Designing a nanobody against a Thermoflexus EVE domain protein

The site on this EVE domain-containing protein from Thermoflexus posed a problem of mixed chemistry. Its largely helical surface placed phenylalanine, leucine and alanine beside arginine, glutamate and glutamine, so a binder had to cover nonpolar side chains while leaving their polar neighbours with partners or access to water. All structures and changes in binding described here were computed, and none was measured.

Target sequence: MSPYRAWWVVASASAGRWHWRDFFRNPEEEGRNWGGREWIRSPVSWARIREMRKGDMVVAYQAGEGIIGLARLASDGYPEVEGGPYDTFDLAPAPTVWLHEPVPLFLVRQIPRARDHFEFLRVHHGTVFRITPEGFEALLRLIRALNPEQAQELQTFLGERDG

Starting nanobody sequence: QVQLQESGGGLVQPGGSLRLSCAASGFTLSDYSMSWVRQAPGEGREWVSSISKKDDEGYYADSVKGRFTIARDNVKNTLYLLMDSLKSDDTAVYYCARTKEVGTSETAEYWGQGTQVTVSS

Predicted structure:
Amino acid sequence: MSPYRAWWVVASASAGRWHWRDFFRNPEEEGRNWGGREWIRSPVSWARIREMRKGDMVVAYQAGEGIIGLARLASDGYPEVEGGPYDTFDLAPAPTVWLHEPVPLFLVRQIPRARDHFEFLRVHHGTVFRITPEGFEALLRLIRALNPEQAQELQTFLGERDG
Amino acid sequence: QVQLQESGGGLVQPGGSLRLSCAASGFTLSDYSMSWVRQAPGEGREWVSSISKKDDEGYYADSVKGRFTIARDNVKNTLYLLMDSLKSDDTAVYYCARTKEVGTSETAEYWGQGTQVTVSS
């Protein structure tokens, strides 16, 4: 089991906000200062961001499309403004996995006990949600089945769990 | 009129992954329970997985539980079987079926033509 947690992080492009494809296309520029007080206003999300640690995994969920990629944190969560809520974090430019086929939400819902594993399925207010270790492993099985040509890329992203 | 067309089978190594698809026509997929059933050479049919119309819940044979995921896309009217961690024992022709009950092939009303999955060690 990875010592790093996995976080479900929601982007929505409807308000001109972050689209995860912008990050995966140009992670060197798009990963810095993700979030901020304009975009992350939920106390639940602030609590989750306070738990985030450098090296943790990010499951990049795009509203209306599904999970489009995996990334890592380049920082712990932090406040954009000193003394303010924990509403910001940095994404590492590498490693990343930009999925050829996104994982649609209806597939995630079919994971056994999905509502126990994916906080997002129970609580849909906010931006950052918990994933259990078992849920993340089940999600990886879906990712591999949908994207079999990316299996080695995924293994490299996970940090040599076999080696 | 009712047609079920499987695709996505192929040759994979042990530990590999595949996605099987079953395009349905002539009926609305979400109105019926649907199943995947497989048949290895020289063997009878083995129920693999079902999805219930009632609660959209997936059911799995013990031999595939934790490795396979059944799902349907009601927009595309397509049933899926997502297979991970494939083993040589999974080698079979996989059939999509419209069934009256989950958990069995005995109530199958319609069958697809099948798609071959081969897991070679």
């Amino acid at each position: 089991m990875s010592p790093y947690r996995a976080w479900w992080v929601v982007a929505s492009a409807s308000a001109g906000r972050w689209h995860w494809r912008d990050f995966f296309r140009n992670p060197e520029e798009e990963g810095r200062n993700w979030g901020g007080r304009e975009w992350i206003r939920s106390p639940v999300s602030w609590a989750r961001i306070r738990e985030m640690r450098k090296g943790d995994m990010v499951v990049a969920y795009q509203a209306g499309e599904g999970i489009i990629g995996l990334a890592r944190l380049a920082s712990d969560g932090y406040p954009e403004v000193e003394g303010g809520p924990y509403d910001t974090f940095d994404l590492a430019p590498a490693p990343t996995v930009w999925l050829h086929e996104p994982v649609p939400l209806f597939l995630v819902r079919q994971i056994p006990r999905a509502r126990d594993h994916f906080e997002f399925l129970r609580v849909h207010h906010g931006t950052v949600f918990r994933i259990t270790p078992e849920g993340f492993e089940a999600l990886l099985r879906l990712i591999r089945a949908l994207n079999p040509e990316q299996a080695q890329e995924l293994q490299t992203f996970l940090g040599e769990r076999d080696g | 009129q009712v047609q079920l067309q499987e695709s996505g089978g192929g040759l994979v190594q042990p530990g590999g992954s595949l996605r099987l698809s079953c395009a349905a026509s002539g009926f609305t997929l979400s109105d019926y329970s649907m199943s995947w059933v497989r048949q290895a050479p020289g063997e009878g049919r083995e129920w693999v997985s079902s999805i219930s119309k009632k609660d959209d819940e997936g059911y799995y044979a013990d031999s595939v539980k934790g490795r396979f995921t059944i799902a349907r896309d009601n927009v595309k009217n397509t049933l899926y079987l997502l297979m991970d961690s494939l083993k040589s024992d999974d080698t079979a022709v996989y059939y999509c079926a419209r069934t009256k009950e989950v958990g069995t092939s005995e109530t199958a009303e319609y069958w697809g033509q099948g798609t071959q999955v081969t897991v070679s060690s």

Residues were numbered sequentially along each chain, without an antibody numbering scheme. The starting nanobody met the target mainly through its framework. Its Ala71, Asp73 and Tyr80 lay against target Phe106, while its Ser17, Thr69 and Leu82 together covered target Leu107, Leu142, Ala145 and Leu146. Salt bridges joined binder Arg19 to target Glu101 and binder Asp84 to target Arg144. Backbone hydrogen bonds linked binder Gly66 to target Arg141 and binder Asp56 to target Gln110. Each new design carried one replacement in the template, meaning the best nanobody so far.

The first design changed isoleucine 51 to glutamine in the CDR2 loop, and the prediction was strongly stabilizing for binding. Isoleucine had only grazed target Gln110, whereas glutamine formed a hydrogen bond with it. The backbone hydrogen bond to Gln110 also passed from binder Asp56 to binder Arg72, and binder Ala71 lost contact with target Phe106. An amide probably suited the target's amide better than a hydrocarbon could, though the surrounding rearrangement may have contributed. This design became the template.

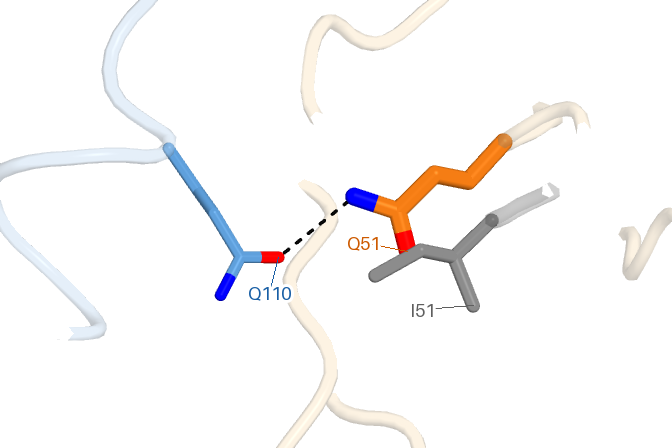
Isoleucine 51 to glutamine beside target Gln110, with the old side chain in gray, the new one in orange and the target residue in blue. The close-ups each come from a single predicted structure, whose polar contacts are dashed; the text follows the consensus of the predictions, so the two can differ.

With glycine 58 changed to alanine in CDR2, predicted binding fell sharply. Gly58 had made no stable contact with the target, and the variant could not be placed reliably, so contacts did not explain the loss. The loop may have needed glycine's small size or backbone freedom.

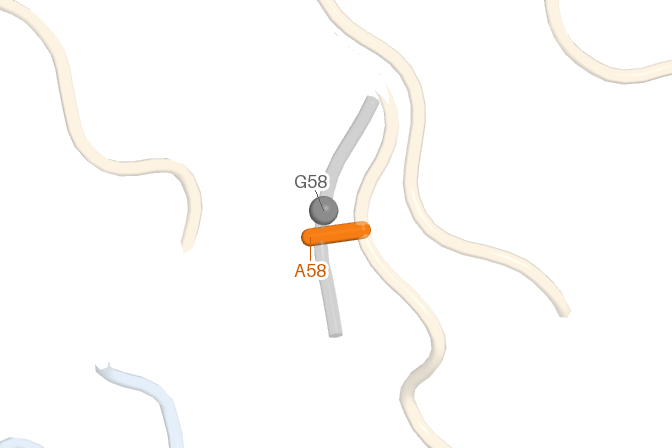
Glycine 58 to alanine, with no target residue near enough to be drawn.

The model suggested that changing glutamate 57 to glutamine left affinity much lower than the template's. This CDR2 glutamate had brushed target Arg113, and no dependable complex emerged for the variant. Since glutamine keeps roughly the same shape without the negative charge, a lost attraction to Arg113 was a plausible cause.

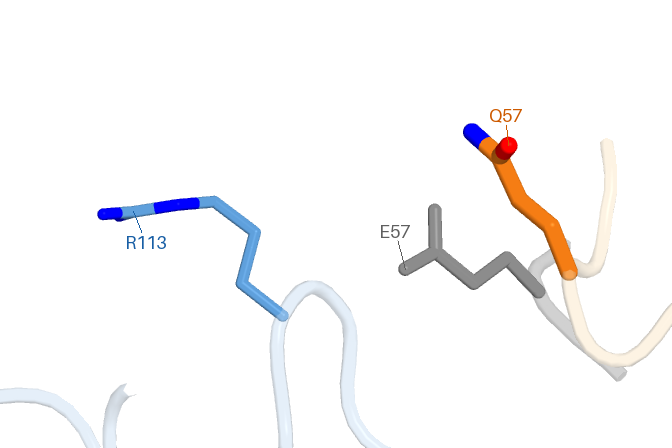
Glutamate 57 to glutamine, shown with target Arg113.

Changing aspartate 56 to arginine, also within CDR2, was predicted to disfavor binding heavily. Aspartate had rested against target Gln110, but the arginine design's position on the target was uncertain. The much longer side chain may not have fitted, or its positive charge may have been unwelcome near target Arg113.

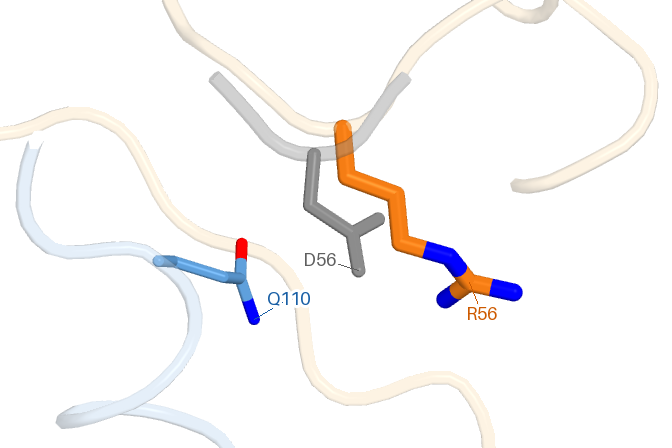
Aspartate 56 to arginine, shown with target Gln110.

The aspartate 56 to asparagine replacement enhanced predicted affinity. Both residues lay against target Gln110, so the contacts offered no clear reason. One reading was that asparagine preserved aspartate's compact fit while being easier to shield from water than a charged group. Asn56 joined Gln51 in the template.

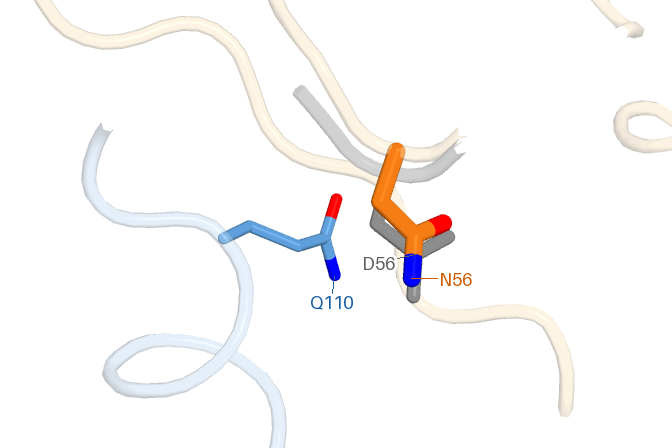
Aspartate 56 to asparagine, shown with target Gln110.

The next design changed glutamine 51 to arginine, which was computed to stabilize binding. The hydrogen bond from this position to target Gln110 gave way to packing against the same residue, so that bond was evidently dispensable. Arginine's long, flexible chain may have offered more surface to Gln110 while keeping a polar tip. The template now carried Arg51 and Asn56.

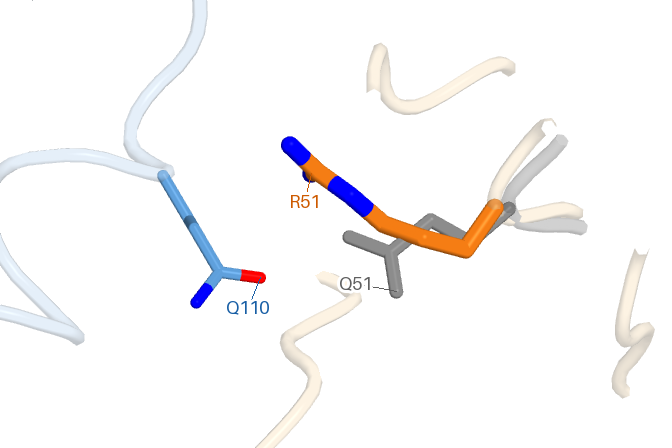
Glutamine 51 to arginine, shown with target Gln110.

With arginine 51 changed to valine, modelled binding dropped steeply. Arginine had lain against target Gln110, while the valine design gave no trustworthy arrangement with the target. A short, branched hydrocarbon presumably lacked both the reach and the polarity to take its place.

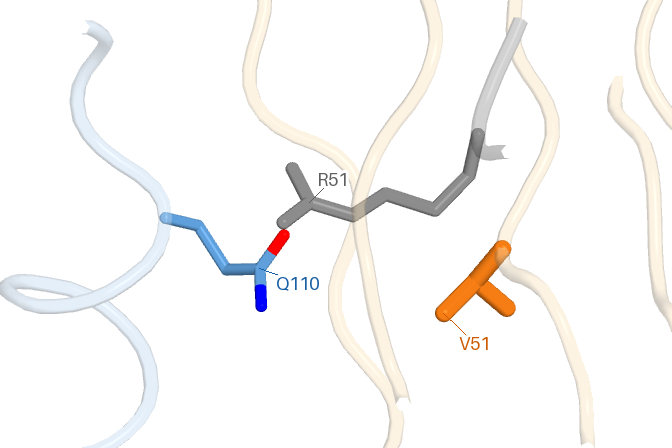
Arginine 51 to valine, shown with target Gln110.

The model suggested that arginine 51 to asparagine left affinity far below that of the template. No reliable placement was found, so the fate of the contact with target Gln110 was unknown. Asparagine has glutamine's amide on a chain one carbon shorter, which hinted that polarity needed sufficient length behind it.

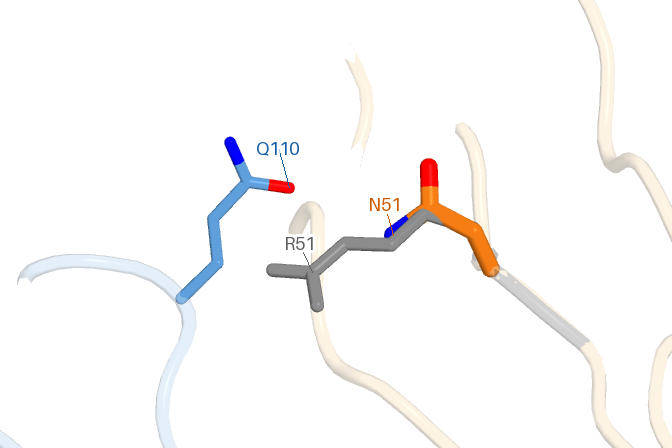
Arginine 51 to asparagine, with the variant laid onto the template's pose and target Gln110 drawn.

Changing arginine 51 to serine strongly disfavored binding in the prediction. Where arginine had met target Gln110, serine held no lasting contact, and binder Leu82 also came away from target Leu146. The small hydroxyl side chain seemed unable to span the gap, with effects that may have extended to the nonpolar patch.

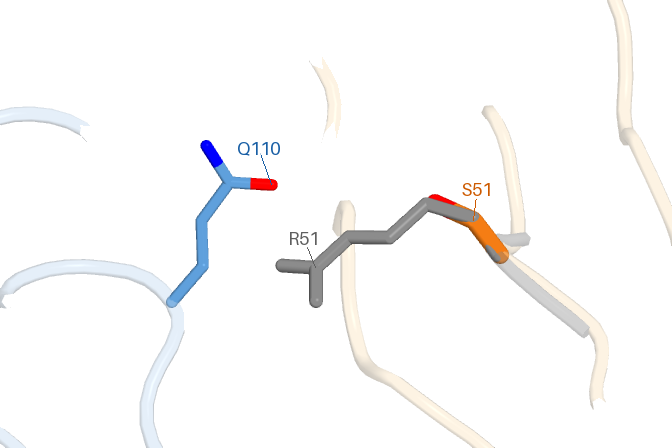
Arginine 51 to serine, shown with target Gln110.

The arginine 51 to phenylalanine replacement greatly reduced expected affinity. The variant had no well-defined position to compare with arginine's contact on target Gln110. Bulk alone appeared insufficient, perhaps because a rigid, nonpolar ring could not adapt to a polar neighbour.

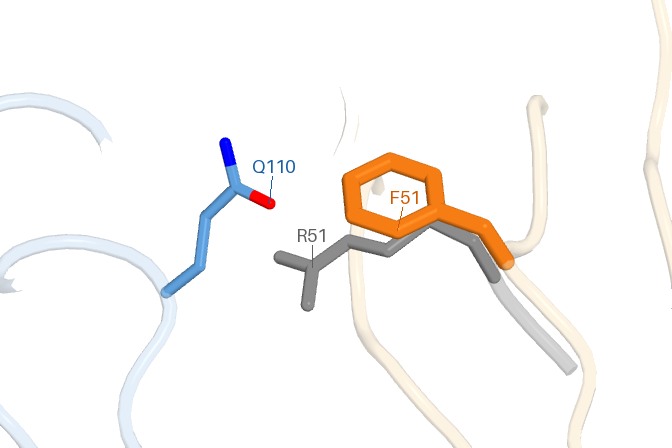
Arginine 51 to phenylalanine, shown with target Gln110.

Another design changed arginine 51 to tyrosine, and the computed verdict was strongly destabilizing for binding. The complex was too uncertain to show whether anything replaced the packing on target Gln110. Adding a hydroxyl to the ring apparently did not supply what the flexible arginine had.

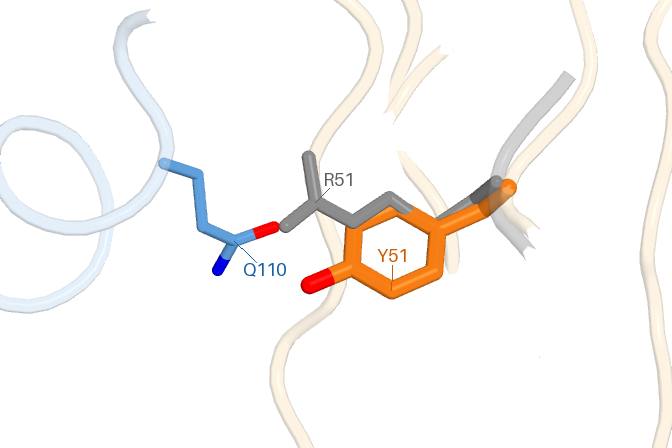
Arginine 51 to tyrosine, shown with target Gln110.

With the binder's glutamate 106 changed to aspartate in CDR3, predicted binding stayed about level. Neither residue kept a contact with the target, which probably explained why shortening the acidic side chain mattered little. Binder Ser17 lost its contact with target Ala145 at no evident cost. The template kept its glutamate.

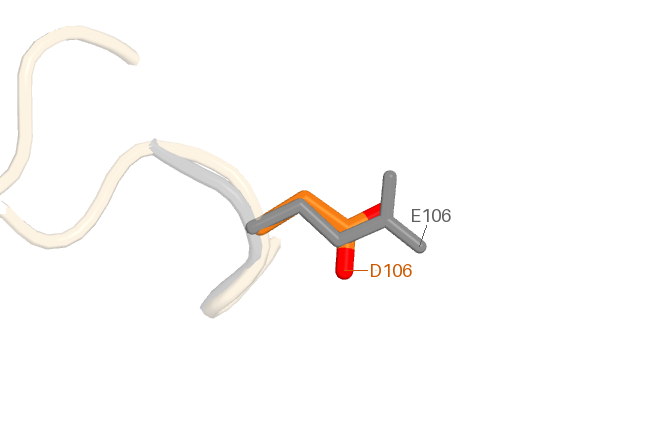
Binder glutamate 106 to aspartate, with no target residue near enough to be drawn.

The model suggested that returning arginine 51 to isoleucine left affinity much lower. Isoleucine only skimmed target Gln110, and binder Arg72 lost its backbone hydrogen bond to that residue. Binder Asn56 gained such a bond and binder Thr69 came against Gln110, but these did not compensate. This partly reversed the first design's rearrangement, suggesting that position 51 influenced how its neighbours met Gln110.

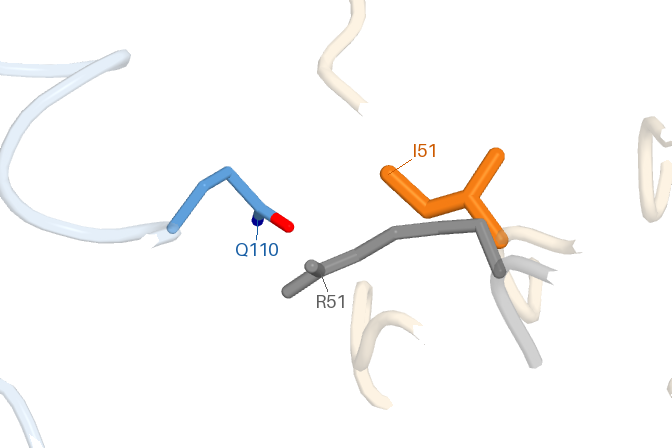
Arginine 51 to isoleucine, shown with target Gln110.

Changing arginine 51 to histidine was predicted to disfavor binding severely. Arginine's packing on target Gln110 dwindled to a marginal touch. Although histidine is polar, its compact ring probably could not extend as far or bend as freely.

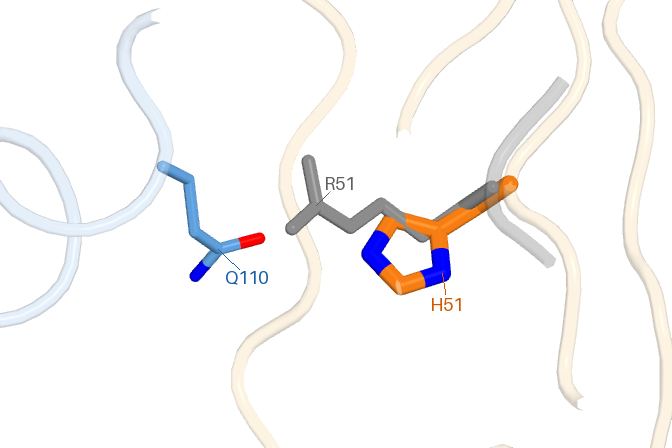
Arginine 51 to histidine, shown with target Gln110.

The serine 105 to proline replacement in CDR3 was about neutral for predicted affinity. Neither side chain engaged the target consistently. Proline restricts the backbone, but any stiffening here seemed to have little bearing on the interface, and the replacement was not carried forward.

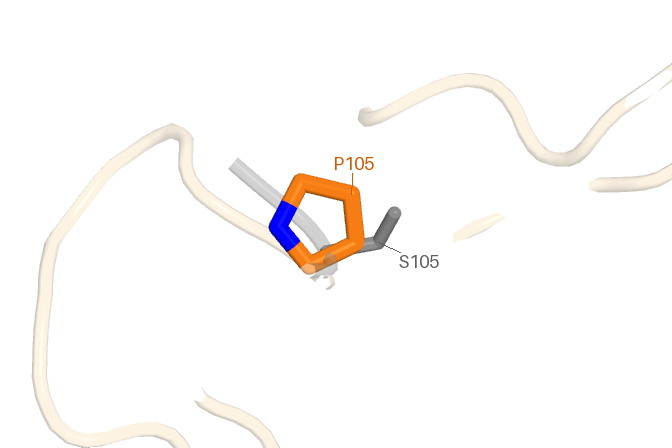
Serine 105 to proline, with no target residue near enough to be drawn.

A further design changed arginine 51 to glycine, which was modelled as highly destabilizing for binding. It removed the side chain that had rested on target Gln110, and no convincing complex resulted. Lost packing was a likely cause, possibly compounded by a looser backbone.

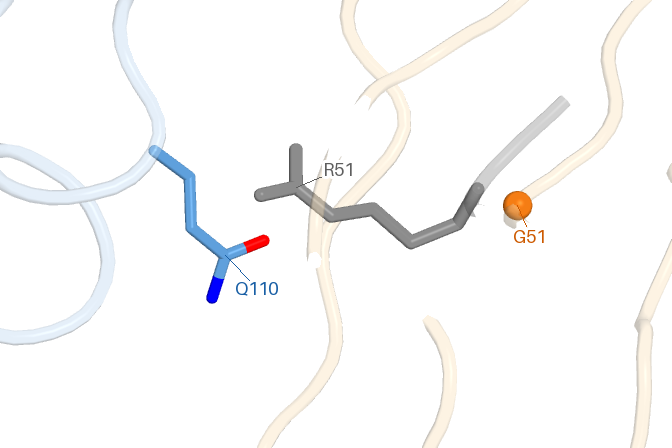
Arginine 51 to glycine, shown with target Gln110.

With threonine 28 changed to isoleucine in CDR1, computed binding remained roughly unchanged. This position had no persistent target contact before or after, so the added hydrocarbon presumably had nothing on the target to cover. The template kept Thr28.

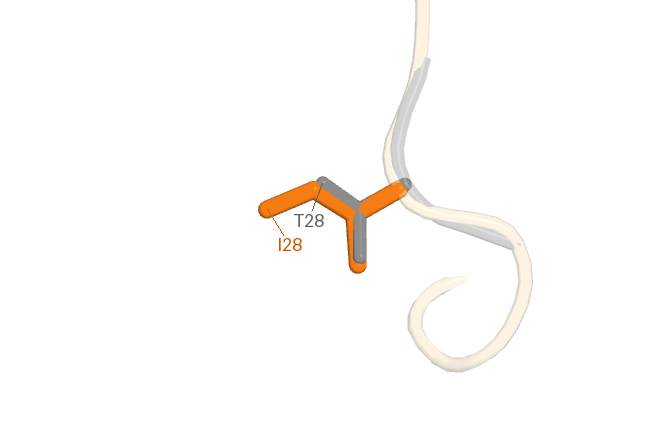
Threonine 28 to isoleucine, with no target residue near enough to be drawn.

The best design overall differed from the start by isoleucine 51 to arginine and aspartate 56 to asparagine. It was predicted to bind far better than the starting nanobody, and its interface was modelled with confidence.

Final nanobody sequence: QVQLQESGGGLVQPGGSLRLSCAASGFTLSDYSMSWVRQAPGEGREWVSSRSKKDNEGYYADSVKGRFTIARDNVKNTLYLLMDSLKSDDTAVYYCARTKEVGTSETAEYWGQGTQVTVSS

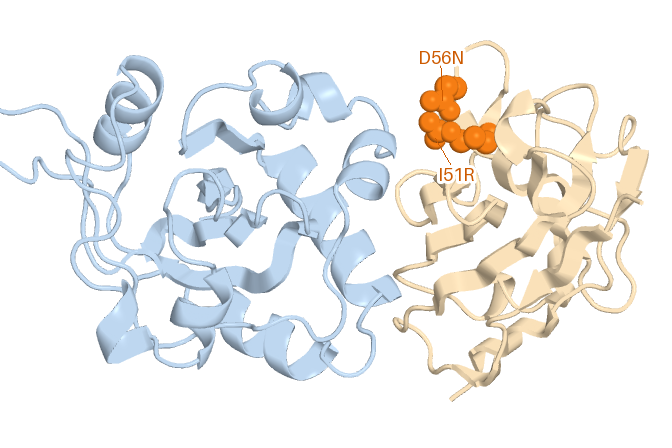
The whole final complex, with the target in pale blue, the binder in pale orange and the side chains that differ from the start as orange spheres.

The predictions favored a binder whose framework covered the target's nonpolar surface and paired with the charges around it. In the final complex, binder Leu82 lay against target Leu107, Leu142, Ala145 and Leu146, supported by binder Thr69 and Ser17. Binder Tyr80 and Asp73 met target Phe106, and binder Tyr60 met target Pro112. Binder Arg19 and Asp84 kept their salt bridges to target Glu101 and Arg144, while binder Gly66 and Arg72 made backbone hydrogen bonds to target Arg141 and Gln110. These framework positions were never varied, so their importance was inferred from contacts alone.

Around target Gln110, the predictions favored a long, flexible, polar side chain at binder position 51, with arginine ahead of glutamine. Short, branched nonpolar and aromatic residues were the ones to avoid there. In the rest of CDR2, they favored compact, neutral asparagine at 56 over aspartate and especially arginine, glutamate over glutamine at 57, and glycine over alanine at 58. The replacements tried in CDR1 and CDR3, at positions without steady target contacts, offered no predicted gain.